Reading the interface between a nanobody and Giardia Sm D2

The starting design is a nanobody (VHH) that lays its third binding loop, CDR3, and one face of its framework against the putative small nuclear ribonucleoprotein Sm D2 of Giardia intestinalis. All structures and binding changes here come from a computational model, and none is measured.

Target sequence: MSNKASDSPYMFFDEALALRKPVLVQLRSGRFITGVLKAYDRHLNLVFSEATETWEENGIEYTEERKNFMLRGDNVIMVVSNS

Starting nanobody: EVQLLESGGGLVQPGGSLRLSCAASGFTVSDYDMSWVRQAPGKGPEWVSGINRDDGGTYYADSVQGRFTISRDNSKNTLYLQMNSLRAEDTAVYYCARAHLYEYGGDYYIYLLESRGQGTLVTVSS

Predicted complex (target, then binder):
Amino acid sequence: MSNKASDSPYMFFDEALALRKPVLVQLRSGRFITGVLKAYDRHLNLVFSEATETWEENGIEYTEERKNFMLRGDNVIMVVSNS
Amino acid sequence: EVQLLESGGGLVQPGGSLRLSCAASGFTVSDYDMSWVRQAPGKGPEWVSGINRDDGGTYYADSVQGRFTISRDNSKNTLYLQMNSLRAEDTAVYYCARAHLYEYGGDYYIYLLESRGQGTLVTVSS
């Protein structure tokens, strides 16, 4: 077993759920998500009750509000919950 | 108390270089995965580079690969980012961060940022 797999990240997400603080997520698509985490699974798929998706095309920033938004774990580069 | 103090930012012309430093206290840098993250004004945070605690392996976002080099000096408990061939799009506040690197199967990695410093501003402008 790799040492990285044995160092489970679930405390990070359990704390985010308990504190109900917004997290910021960088996606591989170049989009960003900000929202309060509702749930996660062992594959780090994430569910947000409400989330703001932000992206840029041709120098123009776009924002879209989402409800009950699911995010697959394999799309995530980085999650920030430290405020 | 965990503290991270970034320094070395400034105004530089395109094509120039800067070396950022991150002095850590309250923990040993080599015990943790460490990352550099940047945030341009009005934008979301963007992961830039990481260094693995176990083998010292280094990782880079595609946008900086070949131009930036992450390193650490364990005797000084300090993380560095050498930035070469700087471009206007590199303008941002740069943060070092203590992280947890999670290996998501199939060569994917997810960085979970636990704490970061106050940041150092890098401005790339002609």

Residues are numbered sequentially along each chain, without an antibody numbering scheme. In CDR3, Tyr111 and Leu113 form backbone hydrogen bonds with a target strand running from Ile77 to Val80. Between them, Leu112 rests against the target's Pro9, Phe12, Phe13 and Val79. Earlier in the loop, His100, Tyr102 and Tyr104 reach toward the target's helix around Pro9 and its loop around His43.

The nanobody's framework residues Val37, Pro45 and Trp47 gather around target Met78, and its Lys43 forms a salt bridge with target Glu56. Each candidate below is made from, and compared with, the best design so far, called the parent.

Relative to the starting design, is a candidate with Tyr109 to Gln and Leu113 to Ile, both in CDR3, a tighter or a looser binder?

Result: Tighter, by prediction, and it becomes the parent. Gln109 keeps the hydrogen bond to target Arg28, which uses the nanobody's backbone and so needs no tyrosine ring. Ile113, like the leucine, lies against target Met78 and Val80 and pairs its backbone with Val79. Nearby, the nanobody's Tyr108 gains contact with target Asp74, while its Tyr104 leaves target Gly73. Isoleucine branches next to the backbone and favors an extended strand, which may help here, but neither substitution can be credited alone.

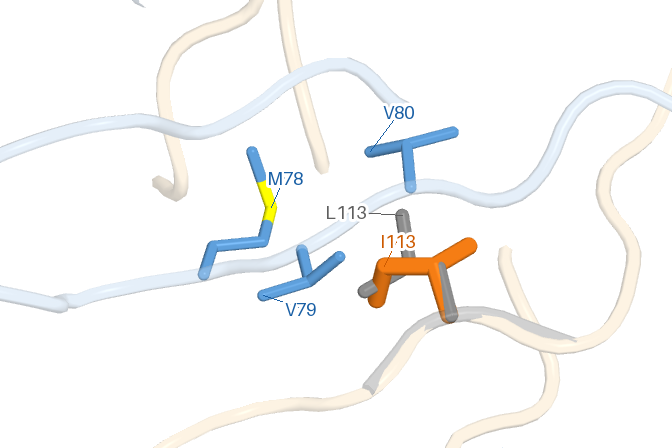
Leu113 to Ile, with the old side chain in gray, the new one in orange, and target Met78, Val79 and Val80 in blue. The close-ups each come from a single predicted structure, whose polar contacts are dashed; the description keeps to bonds found in a majority of the models.

Should the pairing of Asp33 to Ser in CDR1 and His100 to Tyr in CDR3 be avoided?

Result: Not necessarily; it is predicted to be neutral, and the parent stays. Neither residue at position 33 makes lasting contact with the target, and in this parent's model His100 makes none either. Tyr100 lies against target Asp7, Ser8 and Pro9, and the nanobody's Tyr102 gains a hydrogen bond to the backbone of target Arg42. The added contacts bring no net benefit.

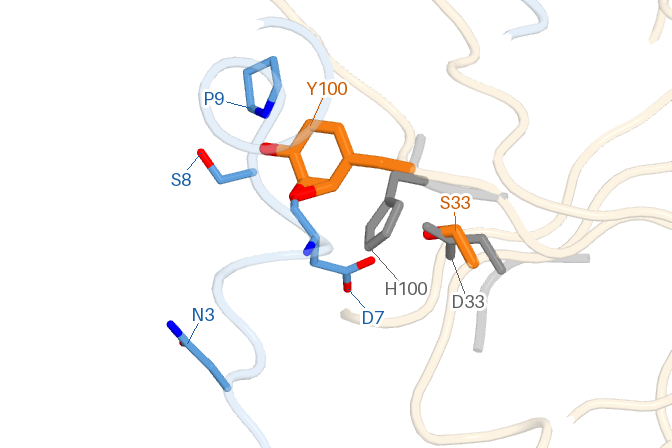
His100 to Tyr and Asp33 to Ser, with target Asn3, Asp7, Ser8 and Pro9.

Is the candidate with Arg53 to Gly, in CDR2, a stronger binder?

Result: No, it is modelled to bind about as well, and it is not kept. Arg53 only grazes target Lys4, and glycine has no persistent contact, so there seems to be little to lose.

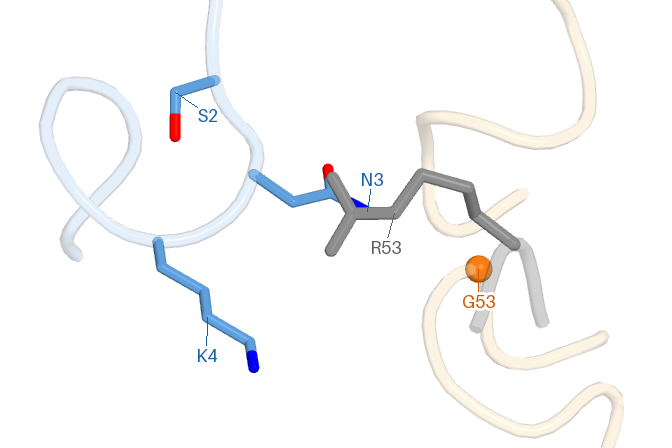
Arg53 to Gly, with target Ser2, Asn3 and Lys4.

Compared with the parent, does Tyr111 to Leu in CDR3 give a tighter or a looser binder?

Result: Looser in the model, so the parent keeps its tyrosine. Leucine preserves the backbone hydrogen bonds with target Ile77 and Val79 and still touches Met78, and the nanobody's Arg53 even gains a salt bridge with target Asp7. These contacts do not explain the loss. An aromatic ring may support this stretch of the loop in a way that leucine cannot.

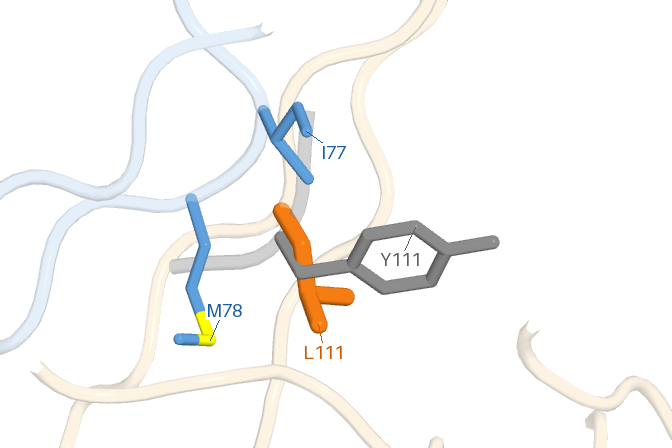
Tyr111 to Leu, beside target Ile77 and Met78.

Should Ile113 to Met in CDR3 be avoided?

Result: Yes, predicted binding drops, and Ile113 stays. Methionine meets the same target residues, Met78 and Val80, and retains the backbone pairing with Val79. The difference may therefore lie in shape and flexibility: an unbranched side chain has more freedom to lose on binding and does less to hold a strand extended.

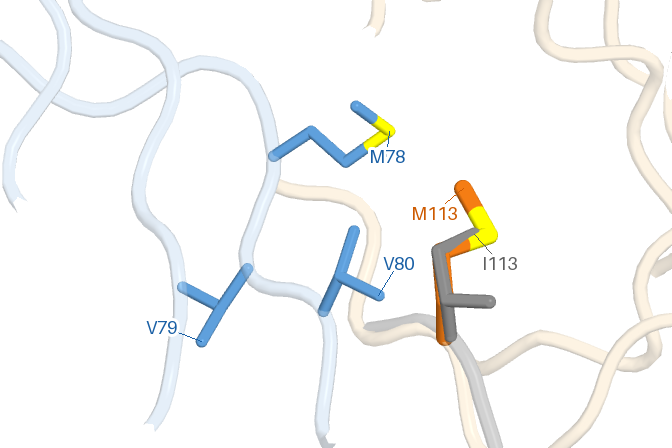
Ile113 to Met, beside target Met78, Val79 and Val80.

Does Arg53 to Thr in CDR2 make a stronger binder?

Result: No, computed binding is about the same, and the parent is unchanged. Threonine gives up arginine's glancing contact with target Lys4 and finds no stable partner of its own. Together with the glycine candidate, this suggests that position 53 contributes little in this parent.

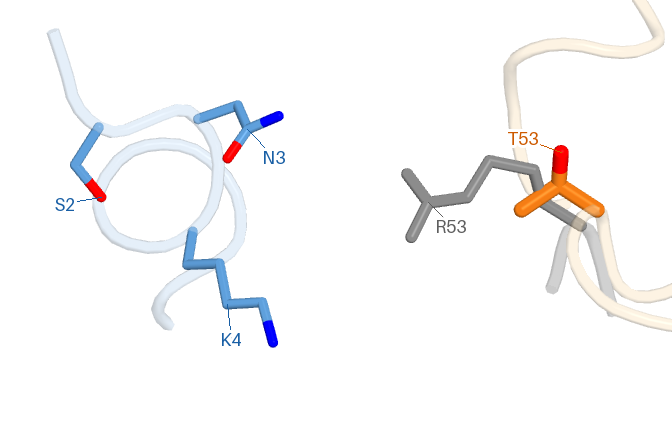
Arg53 to Thr, with target Ser2, Asn3 and Lys4.

Is the candidate with Tyr104 to Ile, in CDR3, tighter or looser than the parent?

Result: Neither; its predicted affinity is close to the parent's, and Tyr104 remains. The tyrosine leans on target His43, whereas isoleucine touches Leu44 and Gly73. The nanobody's His100 also picks up contact with target Asp7. One small patch of contact appears to be exchanged for another of similar worth.

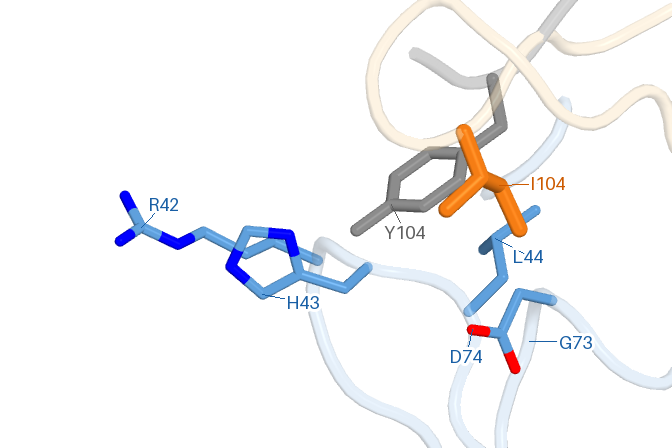
Tyr104 to Ile, with target Arg42, His43, Leu44, Gly73 and Asp74.

Should the CDR3 combination of Tyr102 to Ser and Leu112 to Pro be avoided?

Result: Yes, modelled binding falls sharply, and neither substitution is carried forward. In the parent, Tyr102 covers target Asp7, Ser8 and Pro9 and donates a hydrogen bond to the Ser8 backbone. The small serine loses all of this. Pro112 still meets target Pro9, Phe12 and Phe13, but no longer Val79.

Proline also restricts the backbone, and here it sits between the two nanobody residues that pair with the target strand. The lost ring, a strained backbone or both could be responsible, and this candidate cannot separate them.

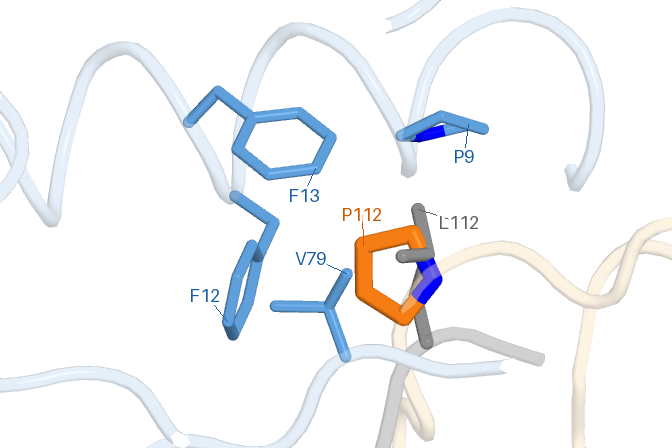
Leu112 to Pro, with target Pro9, Phe12, Phe13 and Val79.

Is the candidate with Leu112 to Ile a stronger binder?

Result: Yes, it is predicted to be stronger, and it becomes the parent. Ile112 stays on the hydrophobic patch of target Pro9, Phe12 and Phe13. Like proline, it loses contact with target Val79, so that loss alone is unlikely to explain the previous outcome.

Elsewhere in the nanobody, His100 gains a hydrogen bond to the backbone of target Asp7, while Tyr102 bonds to the backbone of target Arg42 and settles against His43. Isoleucine's preference for strands may help seat the whole loop.

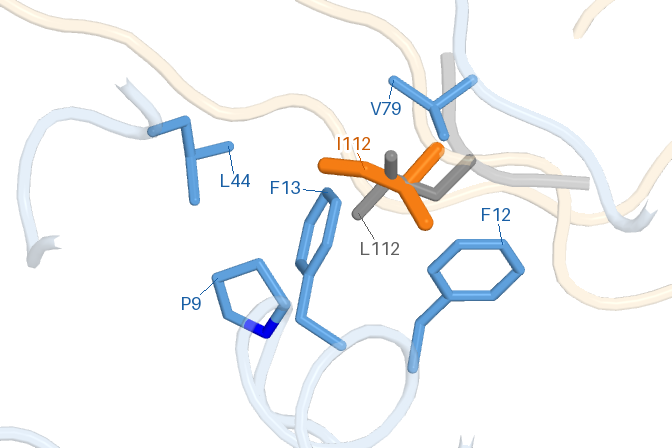
Leu112 to Ile, with target Pro9, Phe12, Phe13, Leu44 and Val79.

Against this parent, does Tyr111 to Trp tighten or loosen binding?

Result: It tightens computed binding, and Trp111 is carried into the new parent. The backbone hydrogen bonds with target Ile77 and Val79 persist and no new contact appears, so the contacts leave the gain unexplained. Given the earlier leucine outcome, a reasonable inference is that a broad aromatic side chain suits this position.

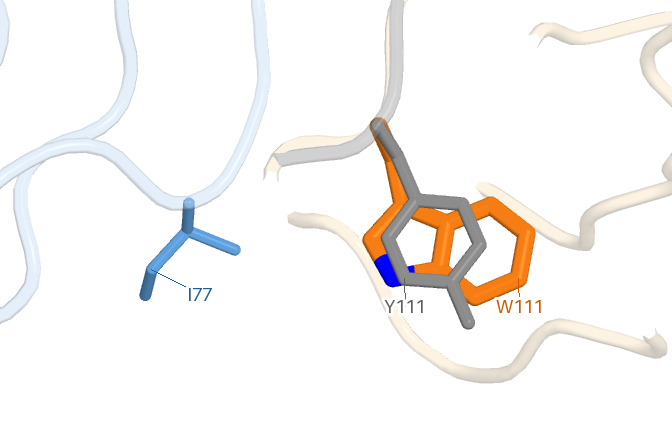
Tyr111 to Trp, beside target Ile77.

Should Trp111 to Ile be avoided?

Result: Yes, the predicted loss of binding is large, and tryptophan stays. Ile111 keeps the backbone pairing and adds side-chain contact with target Ile77 and Met78, while its neighbor Ile112 reaches target Val79. However, the nanobody's His100 loses touch with target Ser8, as does its Tyr102 with target His43.

Both aliphatic replacements at position 111 fare worse than their aromatic parents. Perhaps the ring helps position the rest of CDR3, since hydrophobicity and a preference for strands do not seem to be enough.

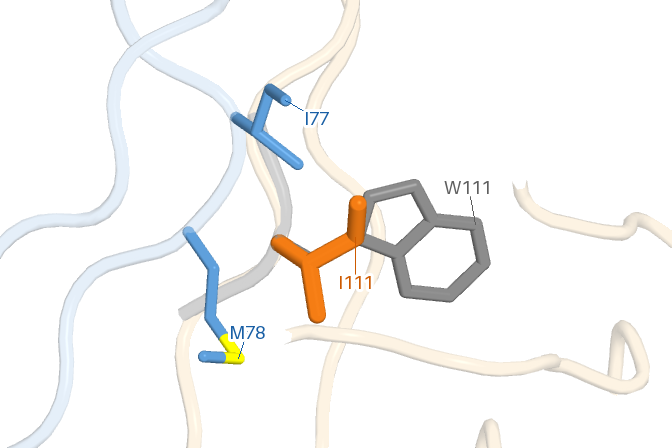
Trp111 to Ile, beside target Ile77 and Met78.

Does Tyr108 to Ile in CDR3 give a stronger binder?

Result: No, it is expected to bind about as well, and the parent stands. Tyr108 hydrogen bonds to the backbone of target His43 and touches Gly73 and Asp74, while isoleucine keeps only Asp74. The nanobody also loses the packing of His100 against target Asp7 and the bond from Gln109 to target Arg28. New hydrogen bonds may compensate, from its Tyr102 to target Tyr10 and from its Tyr104 to the His43 backbone.

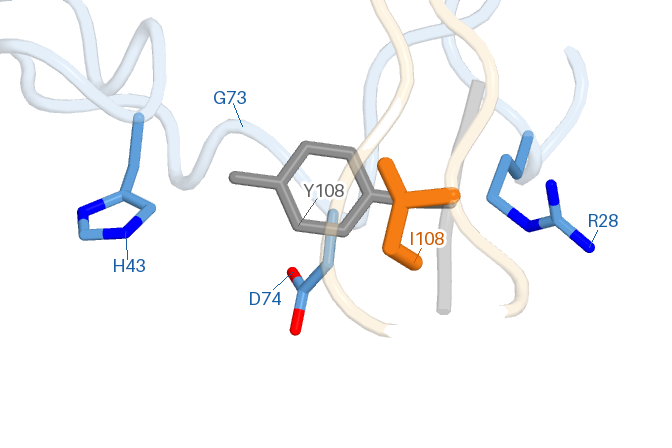
Tyr108 to Ile, with target Arg28, His43, Gly73 and Asp74.

Relative to the parent, is the His100 to Thr candidate tighter or looser?

Result: Neither; modelled affinity is about level, so His100 is retained. In this parent the histidine bonds to the backbone of target Asp7 and lies along Asp7, Ser8 and Pro9. Threonine touches only Pro9. The lost hydrogen bond may be worth little, as is common where water can take a partner's place.

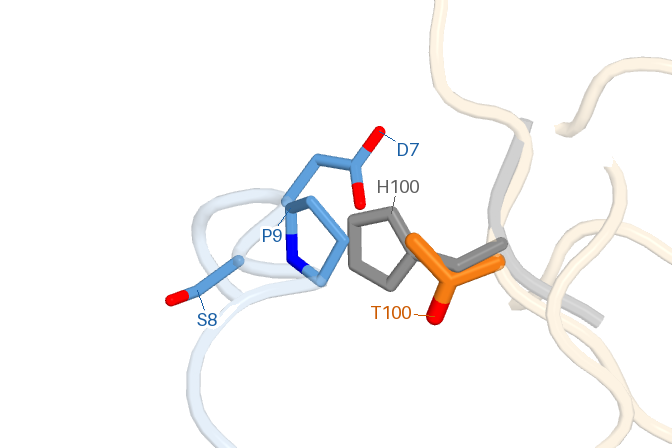
His100 to Thr, with target Asp7, Ser8 and Pro9.

Should Ile110 to Glu in CDR3 be avoided?

Result: Not necessarily; the prediction is neutral, and the parent is kept. Ile110 contacts target Leu44, Gly73 and Val76, while glutamate reaches only Val76. A charge beside nonpolar residues often carries a cost, but the loop may adjust to absorb it. The nanobody's Tyr104 takes over from Tyr108 both the bond to the target's His43 backbone and the contacts with Gly73 and Asp74.

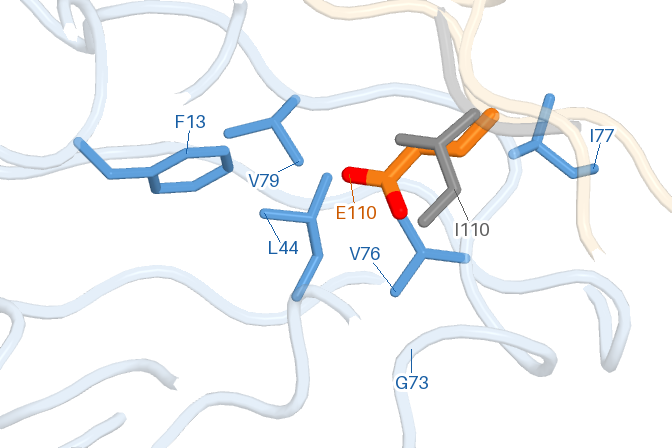
Ile110 to Glu, with target Phe13, Leu44, Gly73, Val76, Ile77 and Val79.

Is the Ile110 to Phe candidate a stronger binder?

Result: No, its computed binding is similar, and Ile110 stays. The ring keeps isoleucine's contacts and extends to target Phe13 and Val79. The nanobody's Tyr104 again engages target His43, Gly73 and Asp74, while its Tyr108 releases His43 and Gly73. With glutamate and phenylalanine both tolerated, the extent of packing at position 110 seems to matter little.

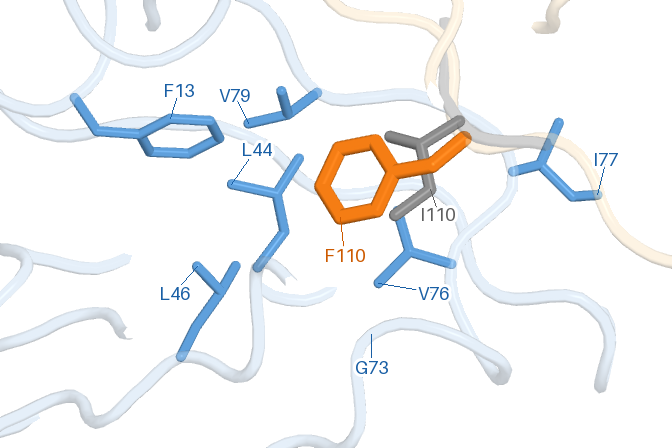
Ile110 to Phe, with target residues including Phe13, Leu44, Gly73, Val76 and Val79.

Does His100 to Ala make the nanobody a tighter or a looser binder than the parent?

Result: Neither; predicted affinity roughly matches the parent's, and the substitution is not kept. Alanine holds on to target Pro9 but loses Asp7 and Ser8. Meanwhile the nanobody's Tyr102 gains a hydrogen bond to target His43, and its Ile112 touches target Val79. Like threonine, alanine suggests that the histidine is dispensable.

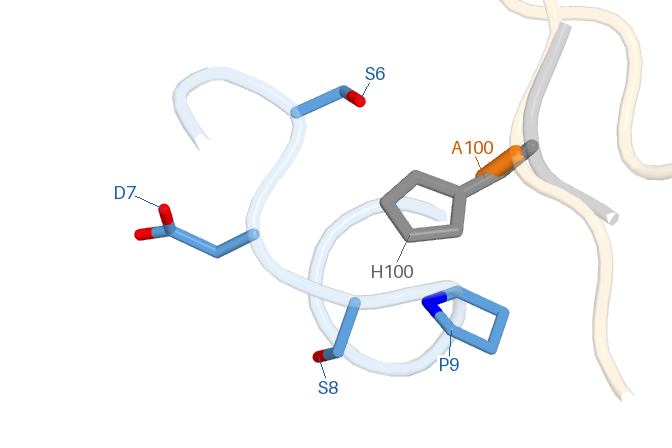
His100 to Ala, with target Ser6, Asp7, Ser8 and Pro9.

The best design in the series carries Tyr109 to Gln, Tyr111 to Trp, Leu112 to Ile and Leu113 to Ile. It is predicted to bind far better than the starting design, and its interface is modelled with confidence.

Final nanobody: EVQLLESGGGLVQPGGSLRLSCAASGFTVSDYDMSWVRQAPGKGPEWVSGINRDDGGTYYADSVQGRFTISRDNSKNTLYLQMNSLRAEDTAVYYCARAHLYEYGGDYQIWIIESRGQGTLVTVSS

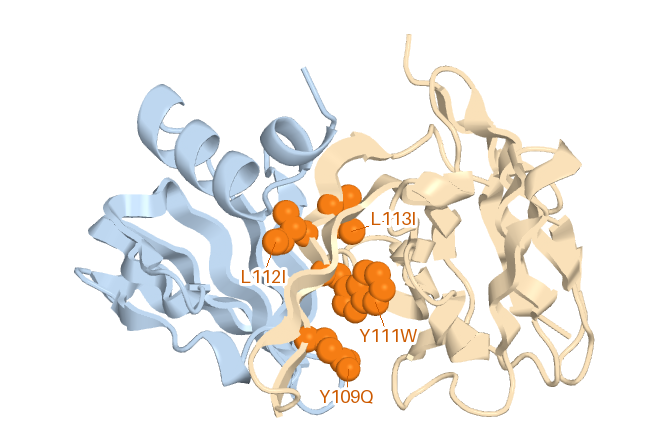
The whole final complex, with the target in pale blue, the nanobody in pale orange, and the side chains that differ from the start as orange spheres.

For this target, the predictions favor a CDR3 whose backbone pairs with target Ile77 and Val79, with nanobody positions 111 to 113 carrying the interface. They favor an aromatic residue at 111, tryptophan above tyrosine, and isoleucine at 112 against target Pro9, Phe12 and Phe13. At 113, against target Met78 and Val80, they prefer isoleucine to methionine, although its advantage over leucine is seen only together with Gln109. The framework contacts around target Met78 and the salt bridge to Glu56 are present in both the starting and final designs, but no candidate tests them.

Nanobody positions 53, 100, 104, 108 and 110 accept the substitutions tried with little predicted change, even when contacts are added. The predictions argue against leucine or isoleucine at 111, methionine at 113, and the combination of serine at 102 with proline at 112.